The starting design was a 121-residue nanobody that sat against a strand and the neighbouring helices of its target, a BrnT family toxin from Chloroflexota. All structures and binding outcomes here were computed, and none was measured in an assay.

Target sequence: MNRRIESFLWLDWVVEKIEEKHGVTLEEVEEAFFNPPHKVRRCASEKYQLFGRSKNGRYLFIVFAWVGHSVKVITARDMTEAERRYYQRK

Starting nanobody, numbered sequentially rather than by an antibody scheme: QVQLVESGGALVQPGGSLRLSCAASGFTYPPRYVRWYRQAPGKEREWVAGIIIRIGLISYEDSVEGRFTISRDDARNTVYLQMNSLKPEDTAVYYCAATAKSSPEEYRMYWGQGTQVTVSS

Computed backbone of the complex, before any changes:
């Protein structure tokens, strides 16, 4: 992460969706942004993928965008097996 | 006018103790997740400890577990970080952060200004 995060921005229905569909809490997602190592990829439409871990060791795949210096989380879920192998490579 | 104000940072000798406070004011919706971060010179900001307010679930970074304790005083809207057995490696600016609803439709993360902790002979 080469930009300082000043804040997180969450739409309420996104928080509800990731909890209901994936069992992922906003707390776990915010932890992952501050828990090195991360891998970050840029996607189309100015979105980014973060591959990181929560403090309890959960492997998360997170899609986000920047709104100024704030992170707007779009979705989050557990990594697939392939994504976990990607994250663990040097 | 949401504010988080840290206090309690000081210069202490190795093995000493400090209690940091994070006082919250101006929140329309109560904080959901409160935590402490620290940033040492030349390093990135790192998570230290956090509490999920509704259920009281507390977690610590491995390097501080057993030495640091998070607690709260709901009457004063304050979260504390008790730091014992301090080491030079604990030297950093300590920041409080909280996530809470900013409106019925949104959550936001808020930061305090930081308080300096220096552990030195």
């Amino acid at each position: 992460m080469n930009r300082r995060i000043e804040s997180f921005l969450w739409l309420d229905w996104v928080v509800e969706k990731i909890e209901e569909k994936h069992g992922v809490t906003l707390e776990e997602v915010e932890e992952a942004f501050f828990n090195p190592p991360h891998k970050v990829r840029r996607c189309a439409s100015e979105k980014y993928q973060l591959f990181g871990r929560s403090k309890n060791g959960r492997y998360l795949f997170i899609v986000f965008a920047w709104v100024g210096h704030s992170v707007k989380v779009i979705t989050a879920r557990d990594m697939t097996e392939a994504e976990r192998r990607y994250y663990q490579r040097k | 006018q949401v504010q988080l104000v840290e206090s309690g940072g000081a210069l202490v000798q190795p093995g000493g103790s400090l209690r940091l406070s994070c006082a919250a004011s101006g929140f329309t919706y109560p904080p959901r997740y409160v935590r402490w971060y620290r940033q040492a010179p030349g390093k990135e900001r790192e998570w230290v400890a956090g509490i999920i307010i509704r259920i009281g679930l507390i977690s610590y970074e491995d390097s501080v577990e057993g030495r640091f304790t998070i607690s709260r005083d709901d009457a004063r809207n304050t979260v504390y970080l008790q730091m014992n057995s301090l080491k030079p490696e604990d030297t950093a600016v300590y920041y409080c952060a909280a996530t809470a609803k900013s409106s019925p439709e949104e959550y936001r993360m808020y930061w305090g200004q930081g308080t300096q902790v220096t552990v030195s002979s």

The binder's CDR3 ran along the target strand, with E105, Y107 and M109 making backbone-to-backbone hydrogen bonds to target D12, W10 and F8, respectively. Binder Y107 also lay against target W10, D12, V15 and L26, and M109 against S7 and F8, while E106 and R108 rested on target L9.

The helical surface was acidic. Binder R32 formed salt bridges with target E19 and E27, R35 with E30, and K101 with D12, while binder Y33 and T99 hydrogen-bonded to target E31 and E30, respectively. From the framework, Y37 and W111 covered target F34, and W47 and E61 met target K55. Each round mutated the parent, meaning the best design up to that point.

Round 1 introduced I53P, R108L and M109Y, and predicted binding was far looser than the parent's. Binder I53 had made no lasting contact, whereas R108 and M109 had lain on the target strand. The variant could not be placed reliably. A rigid aromatic ring may have fitted poorly where flexible methionine had met target F8, although proline could also have distorted CDR2.

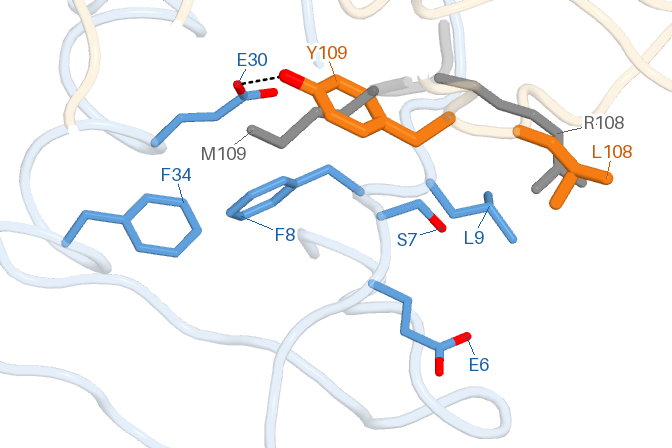
M109Y and R108L near target S7, F8, L9 and F34, with old side chains in gray, new ones in orange and target residues in blue. Here and below, any dashes link polar atoms that lie close in one sampled model; the description keeps to bonds found in a majority of the models.

As a result of R32E, S59T and R108G in round 2, much predicted affinity was lost. No dependable pose emerged, but reversing the charge of binder R32 would put an acid beside target E19 and E27, making repulsion a likely cause. Glycine also removed the side chain that had rested on target L9, while binder S59 had had no regular partner.

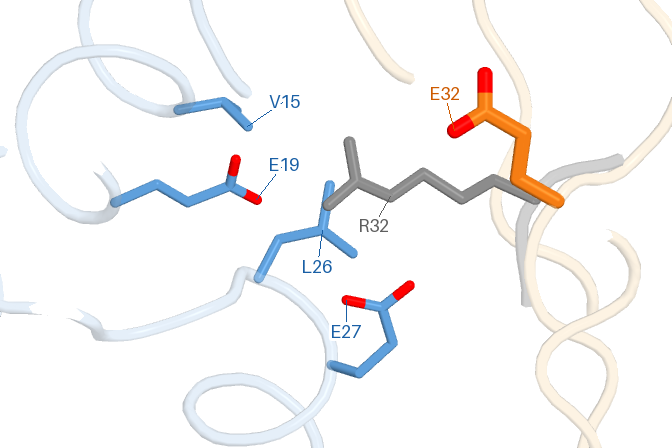
R32E laid onto the parent's pose, beside target V15, E19, L26 and E27.

After Y33D, I52V and E105R in round 3, the binder showed a large computed loss in affinity. Binder Y33 and I52 had both touched target E27, and E105 had held target D12 through its backbone. The new arrangement was uncertain, though an aspartate facing target E27 and E31 was plausibly unwelcome.

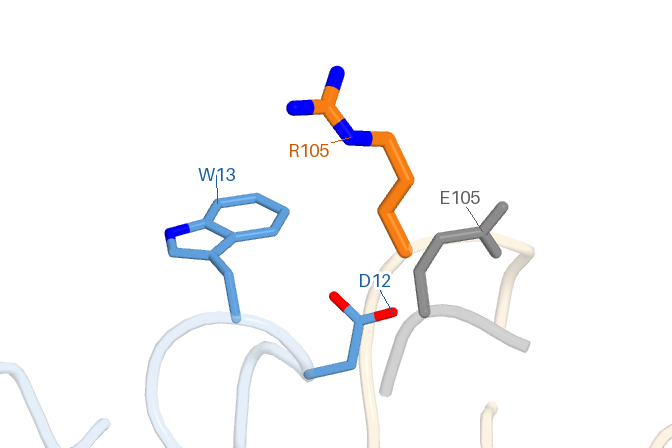
E105R beside target D12 and W13.

In round 4 it was R32W, Y33E and P104K that were tried, and modelled binding worsened sharply. Binder P104 had only grazed target D12, whereas R32 and Y33 had engaged the acidic helices. With no trustworthy pose to inspect, the likeliest reading was that removing a positive charge and adding a negative one mismatched CDR1 to those glutamates.

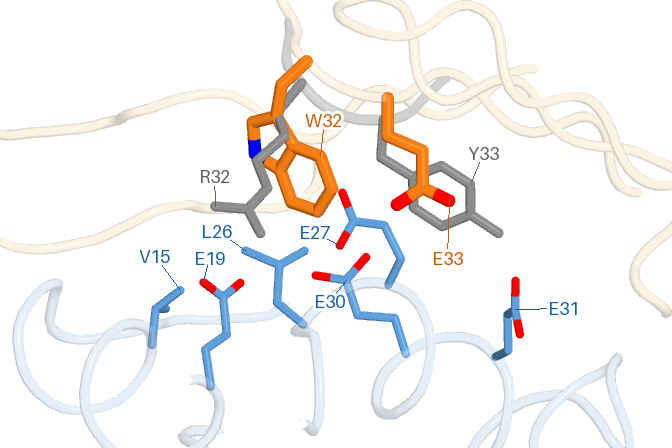
R32W and Y33E overlaid on the parent's pose, with target E19, E27, E30 and E31.

Upon mutation to Y33H, E106I and R108V in round 5, the complex was predicted to form more readily, and this variant became the parent. Binder H33 still lay against target E27 but hydrogen-bonded to E30 instead of E31. Binder R35 gave up its salt bridge to target E30, settled against E27 and E31, and bonded to the E27 backbone. Binder I106 kept the contact with target L9, V108 only brushed the strand, and the bridge from binder E61 to target K55 disappeared. Histidine may have left R35 more room, and isoleucine may have suited a leucine neighbour better than glutamate had, but the contributions could not be separated.

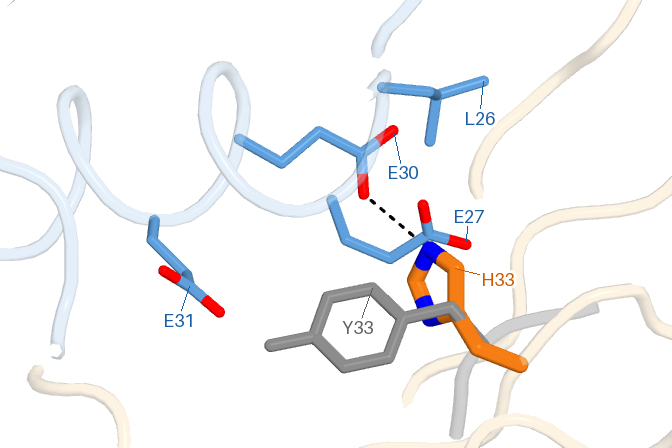
Y33H among target L26, E27, E30 and E31.

For the K101H, I106V and M109L variant of round 6, the interface was expected to bind far worse. Its geometry was unresolved. Histidine, shorter than lysine and mostly neutral, would struggle to keep the salt bridge to target D12. The other mutations looked conservative, yet both reshaped side chains that had rested on target L9 or F8.

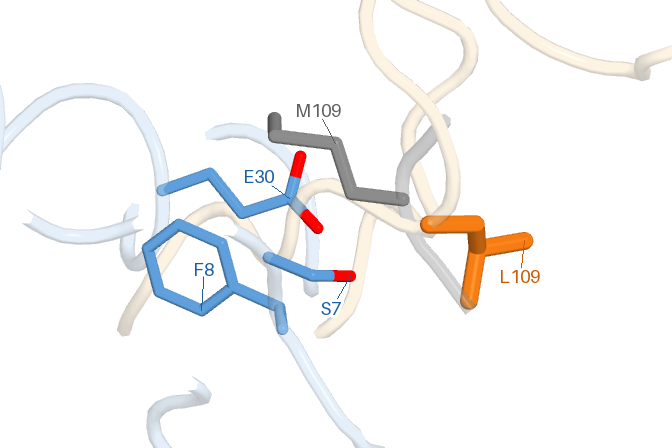
M109L superimposed on the parent's pose, near target S7, F8 and E30.

Round 7 brought P104K, V108A and M109R, and the computed binding was looser than the parent's. The binder shifted, and R109 lay against target E27 without the backbone bonds that methionine had made to S7 and F8. Binder R32 left target L26 and E27 for V15 and E19, A108 had no stable contact, and K104 merely skimmed target W10 and D12. Arginine may have been drawn toward the acidic helix at the expense of strand pairing.

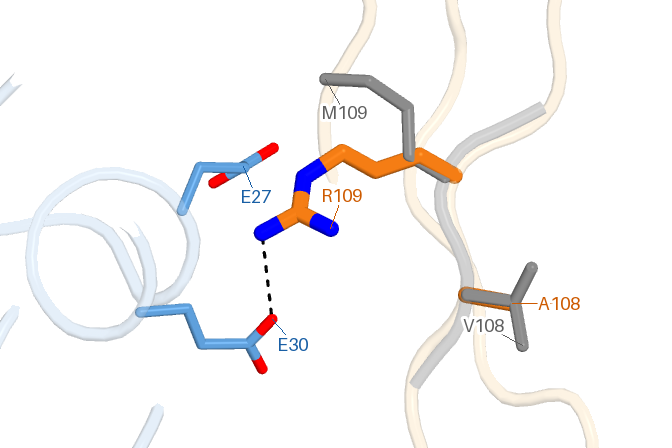
M109R and V108A near target E27 and E30, with the parent laid onto the new pose.

As a result of T99S and E105R in round 8, predicted affinity fell steeply. Binder S99 kept the hydrogen bond to target E30 but, lacking threonine's methyl group, no longer leaned on L26. Binder R105 retained the backbone bond to target D12, and H33 and R45 even gained contacts with target E27 and F34. The lost hydrophobic contact may have mattered, but these modest changes did not explain so large a drop.

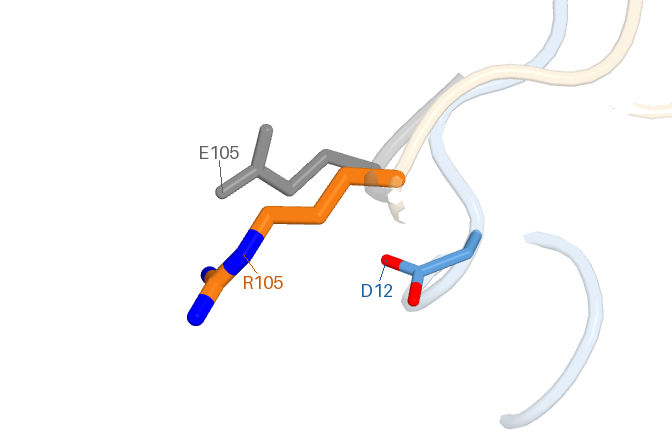
E105R next to target D12.

After I58T and E105Y in round 9, the binder showed a modelled gain in affinity, and both mutations were carried forward. Position 58 made no lasting contact before or after, and Y105 kept the same backbone bond to target D12. Elsewhere, binder R35 recovered its salt bridge with target E30. Removing an acid near D12 may have eased repulsion, though charge alone was an incomplete account, since both variants containing E105R had fared badly.

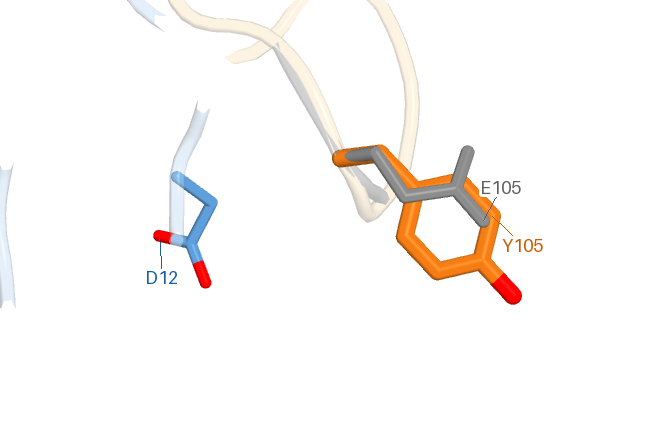
E105Y next to target D12.

In round 10 it was the turn of R54S, L57S and S103T, and predicted binding improved, giving a new parent. None of these binder positions held the target steadily, with either old or new side chains. The only contact gained was binder I106 settling back against target L9. An indirect effect on loop shape was possible, but the contacts left the gain largely unexplained.

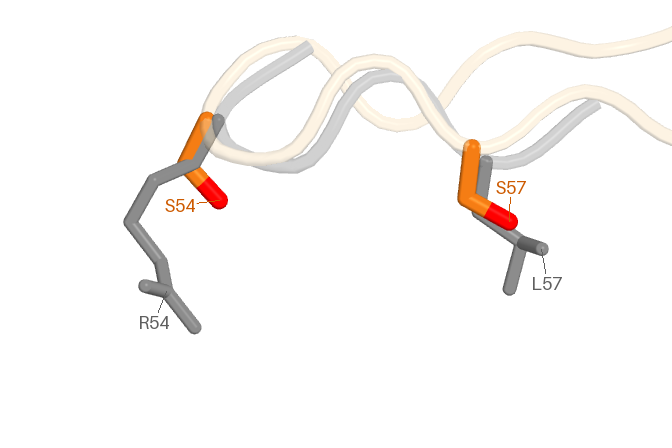
R54S and L57S, with no target residue near enough to be drawn.

Upon introduction of R32W, P104H and I106H in round 11, the complex was expected to form far less readily. No reliable placement was found. Tryptophan could not replace the salt bridge from binder R32 to target E27, and histidine offered target L9 a more polar partner than isoleucine. Binder P104 had hardly touched the target. The result echoed rounds 2 and 4, again without isolating R32.

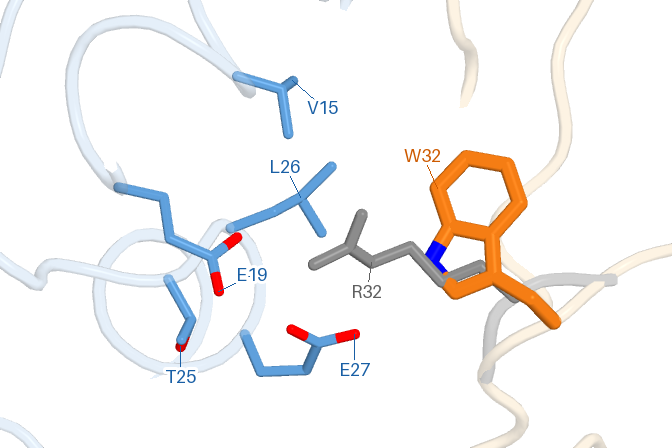
R32W laid onto the parent's pose, beside target E19, L26 and E27.

For the T99N and M109I variant of round 12, computed binding was far worse. Binder T99 had combined a hydrogen bond to target E30 with packing against L26, a double role for which asparagine lacks the methyl group. Isoleucine, branched close to the backbone, may have fitted badly beside target F8. The pose was too uncertain to distinguish these ideas.

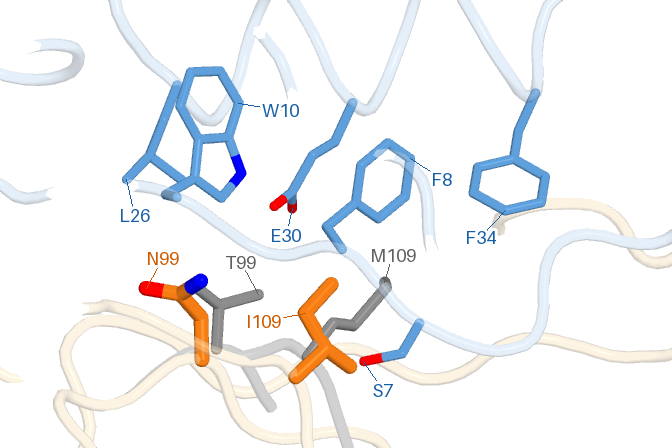
M109I and T99N near target F8, W10, L26 and E30.

Round 13 combined H33Y, Y105E and M109Y, and the variant was predicted to bind far more loosely. The first two mutations restored starting residues, removing the histidine that had bonded to target E30 and returning an acid near D12. The starting design had adopted a definite pose with both, so the lack of one here cast more suspicion on Y109.

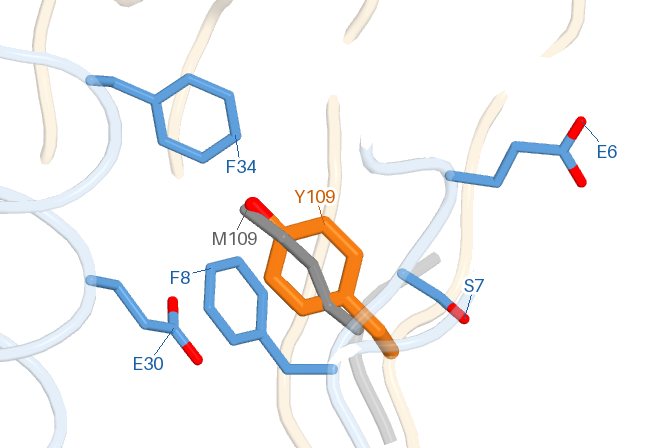
M109Y beside target E6, S7, F8, E30 and F34.

As a result of H33S, I106W and V108R in round 14, predicted affinity was neither clearly gained nor lost, and the parent was kept. Binder W106 reached beyond target L9 to W10, L11 and K72, and R108 rested on L9. Meanwhile, S33 hydrogen-bonded to target E27 instead of E30, and binder R35 lost its bond to the E27 backbone and a salt bridge to E31. Gains along the strand may have offset losses on the helix.

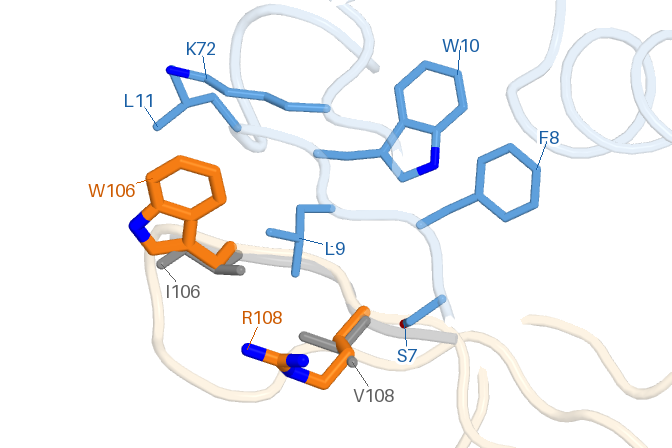
I106W and V108R with target L9, W10, L11 and K72.

After H33Y, I106L and M109Y in round 15, the binder showed a large loss in modelled affinity. The replaced residues had contacted target E27 and E30 on the helix and S7, F8 and L9 on the strand, and their successors could not be located with confidence. Keeping binder Y105 had therefore not rescued a design carrying Y33 and Y109.

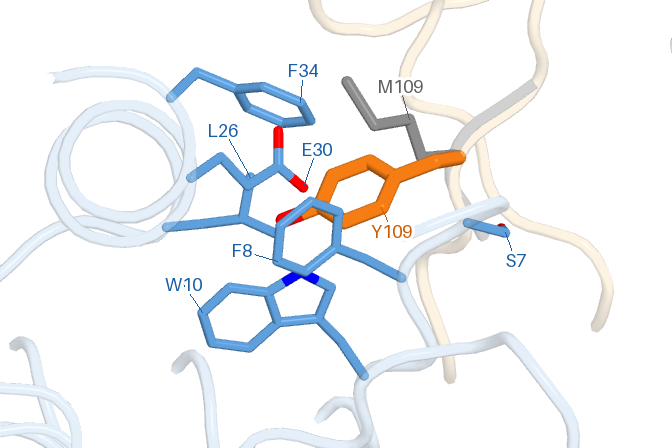
M109Y overlaid on the parent's pose, near target F8, W10, L26, E30 and F34.

In round 16 it was S57L, I106L and M109Y that changed, and expected binding worsened greatly. Binder S57 had had no steady partner, and H33 was retained, yet the pose was again unresolved. This pointed toward the positions facing target L9 and F8, with Y109 the recurring suspect and L106 not excluded.

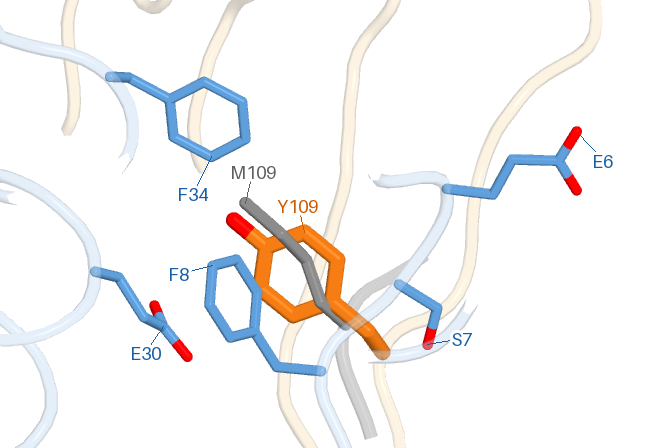
M109Y among target S7, F8, E30 and F34.

Upon mutation to H33S, V34M and Y105G in round 17, the complex was predicted to form less readily. As in round 14, binder S33 bonded to target E27 rather than E30, and R35 lost contacts with E27 and E31, this time with no added strand packing to compensate. Binder M34 made no lasting contact. G105 kept the backbone bond to target D12, though it may have made CDR3 more flexible.

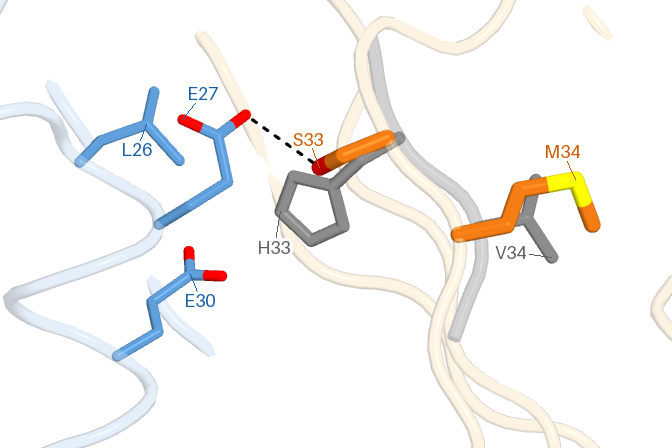
H33S and V34M near target L26, E27 and E30.

The best design overall came from round 10 and carried Y33H, R54S, L57S, I58T, S103T, E105Y, E106I and R108V. It was predicted to bind far better than the start, with moderate confidence in its modelled interface.

Final sequence: QVQLVESGGALVQPGGSLRLSCAASGFTYPPRHVRWYRQAPGKEREWVAGIIISIGSTSYEDSVEGRFTISRDDARNTVYLQMNSLKPEDTAVYYCAATAKSTPYIYVMYWGQGTQVTVSS

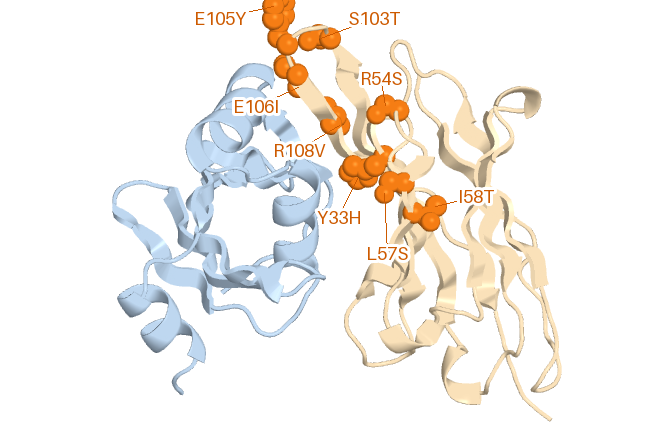
The final complex, with the target in pale blue, the binder in pale orange and side chains that differ from the start as orange spheres.

Taken together, the predictions favored a binder that paired its CDR3 backbone at 105, 107 and 109 with target D12, W10 and F8. Along that stretch they favored tyrosine at 105, a hydrophobic side chain at 106 over target L9, and flexible, unbranched methionine at 109. Against the acidic helices they favored positive R32 and K101, histidine at 33 bonding to target E30, and threonine at 99 serving both L26 and E30. Binder R35, Y107 and the framework aromatics Y37, W47 and W111 also carried the interface, but were never varied.

The predictions disfavored acids at binder positions 32 and 33, arginine at 105, and every tested replacement of R32, T99, K101 or M109, including conservative ones. Because mutations always came in groups, these preferences were inferred from combinations, and the most consistent was to keep methionine on the target's strand and arginine beside its glutamates.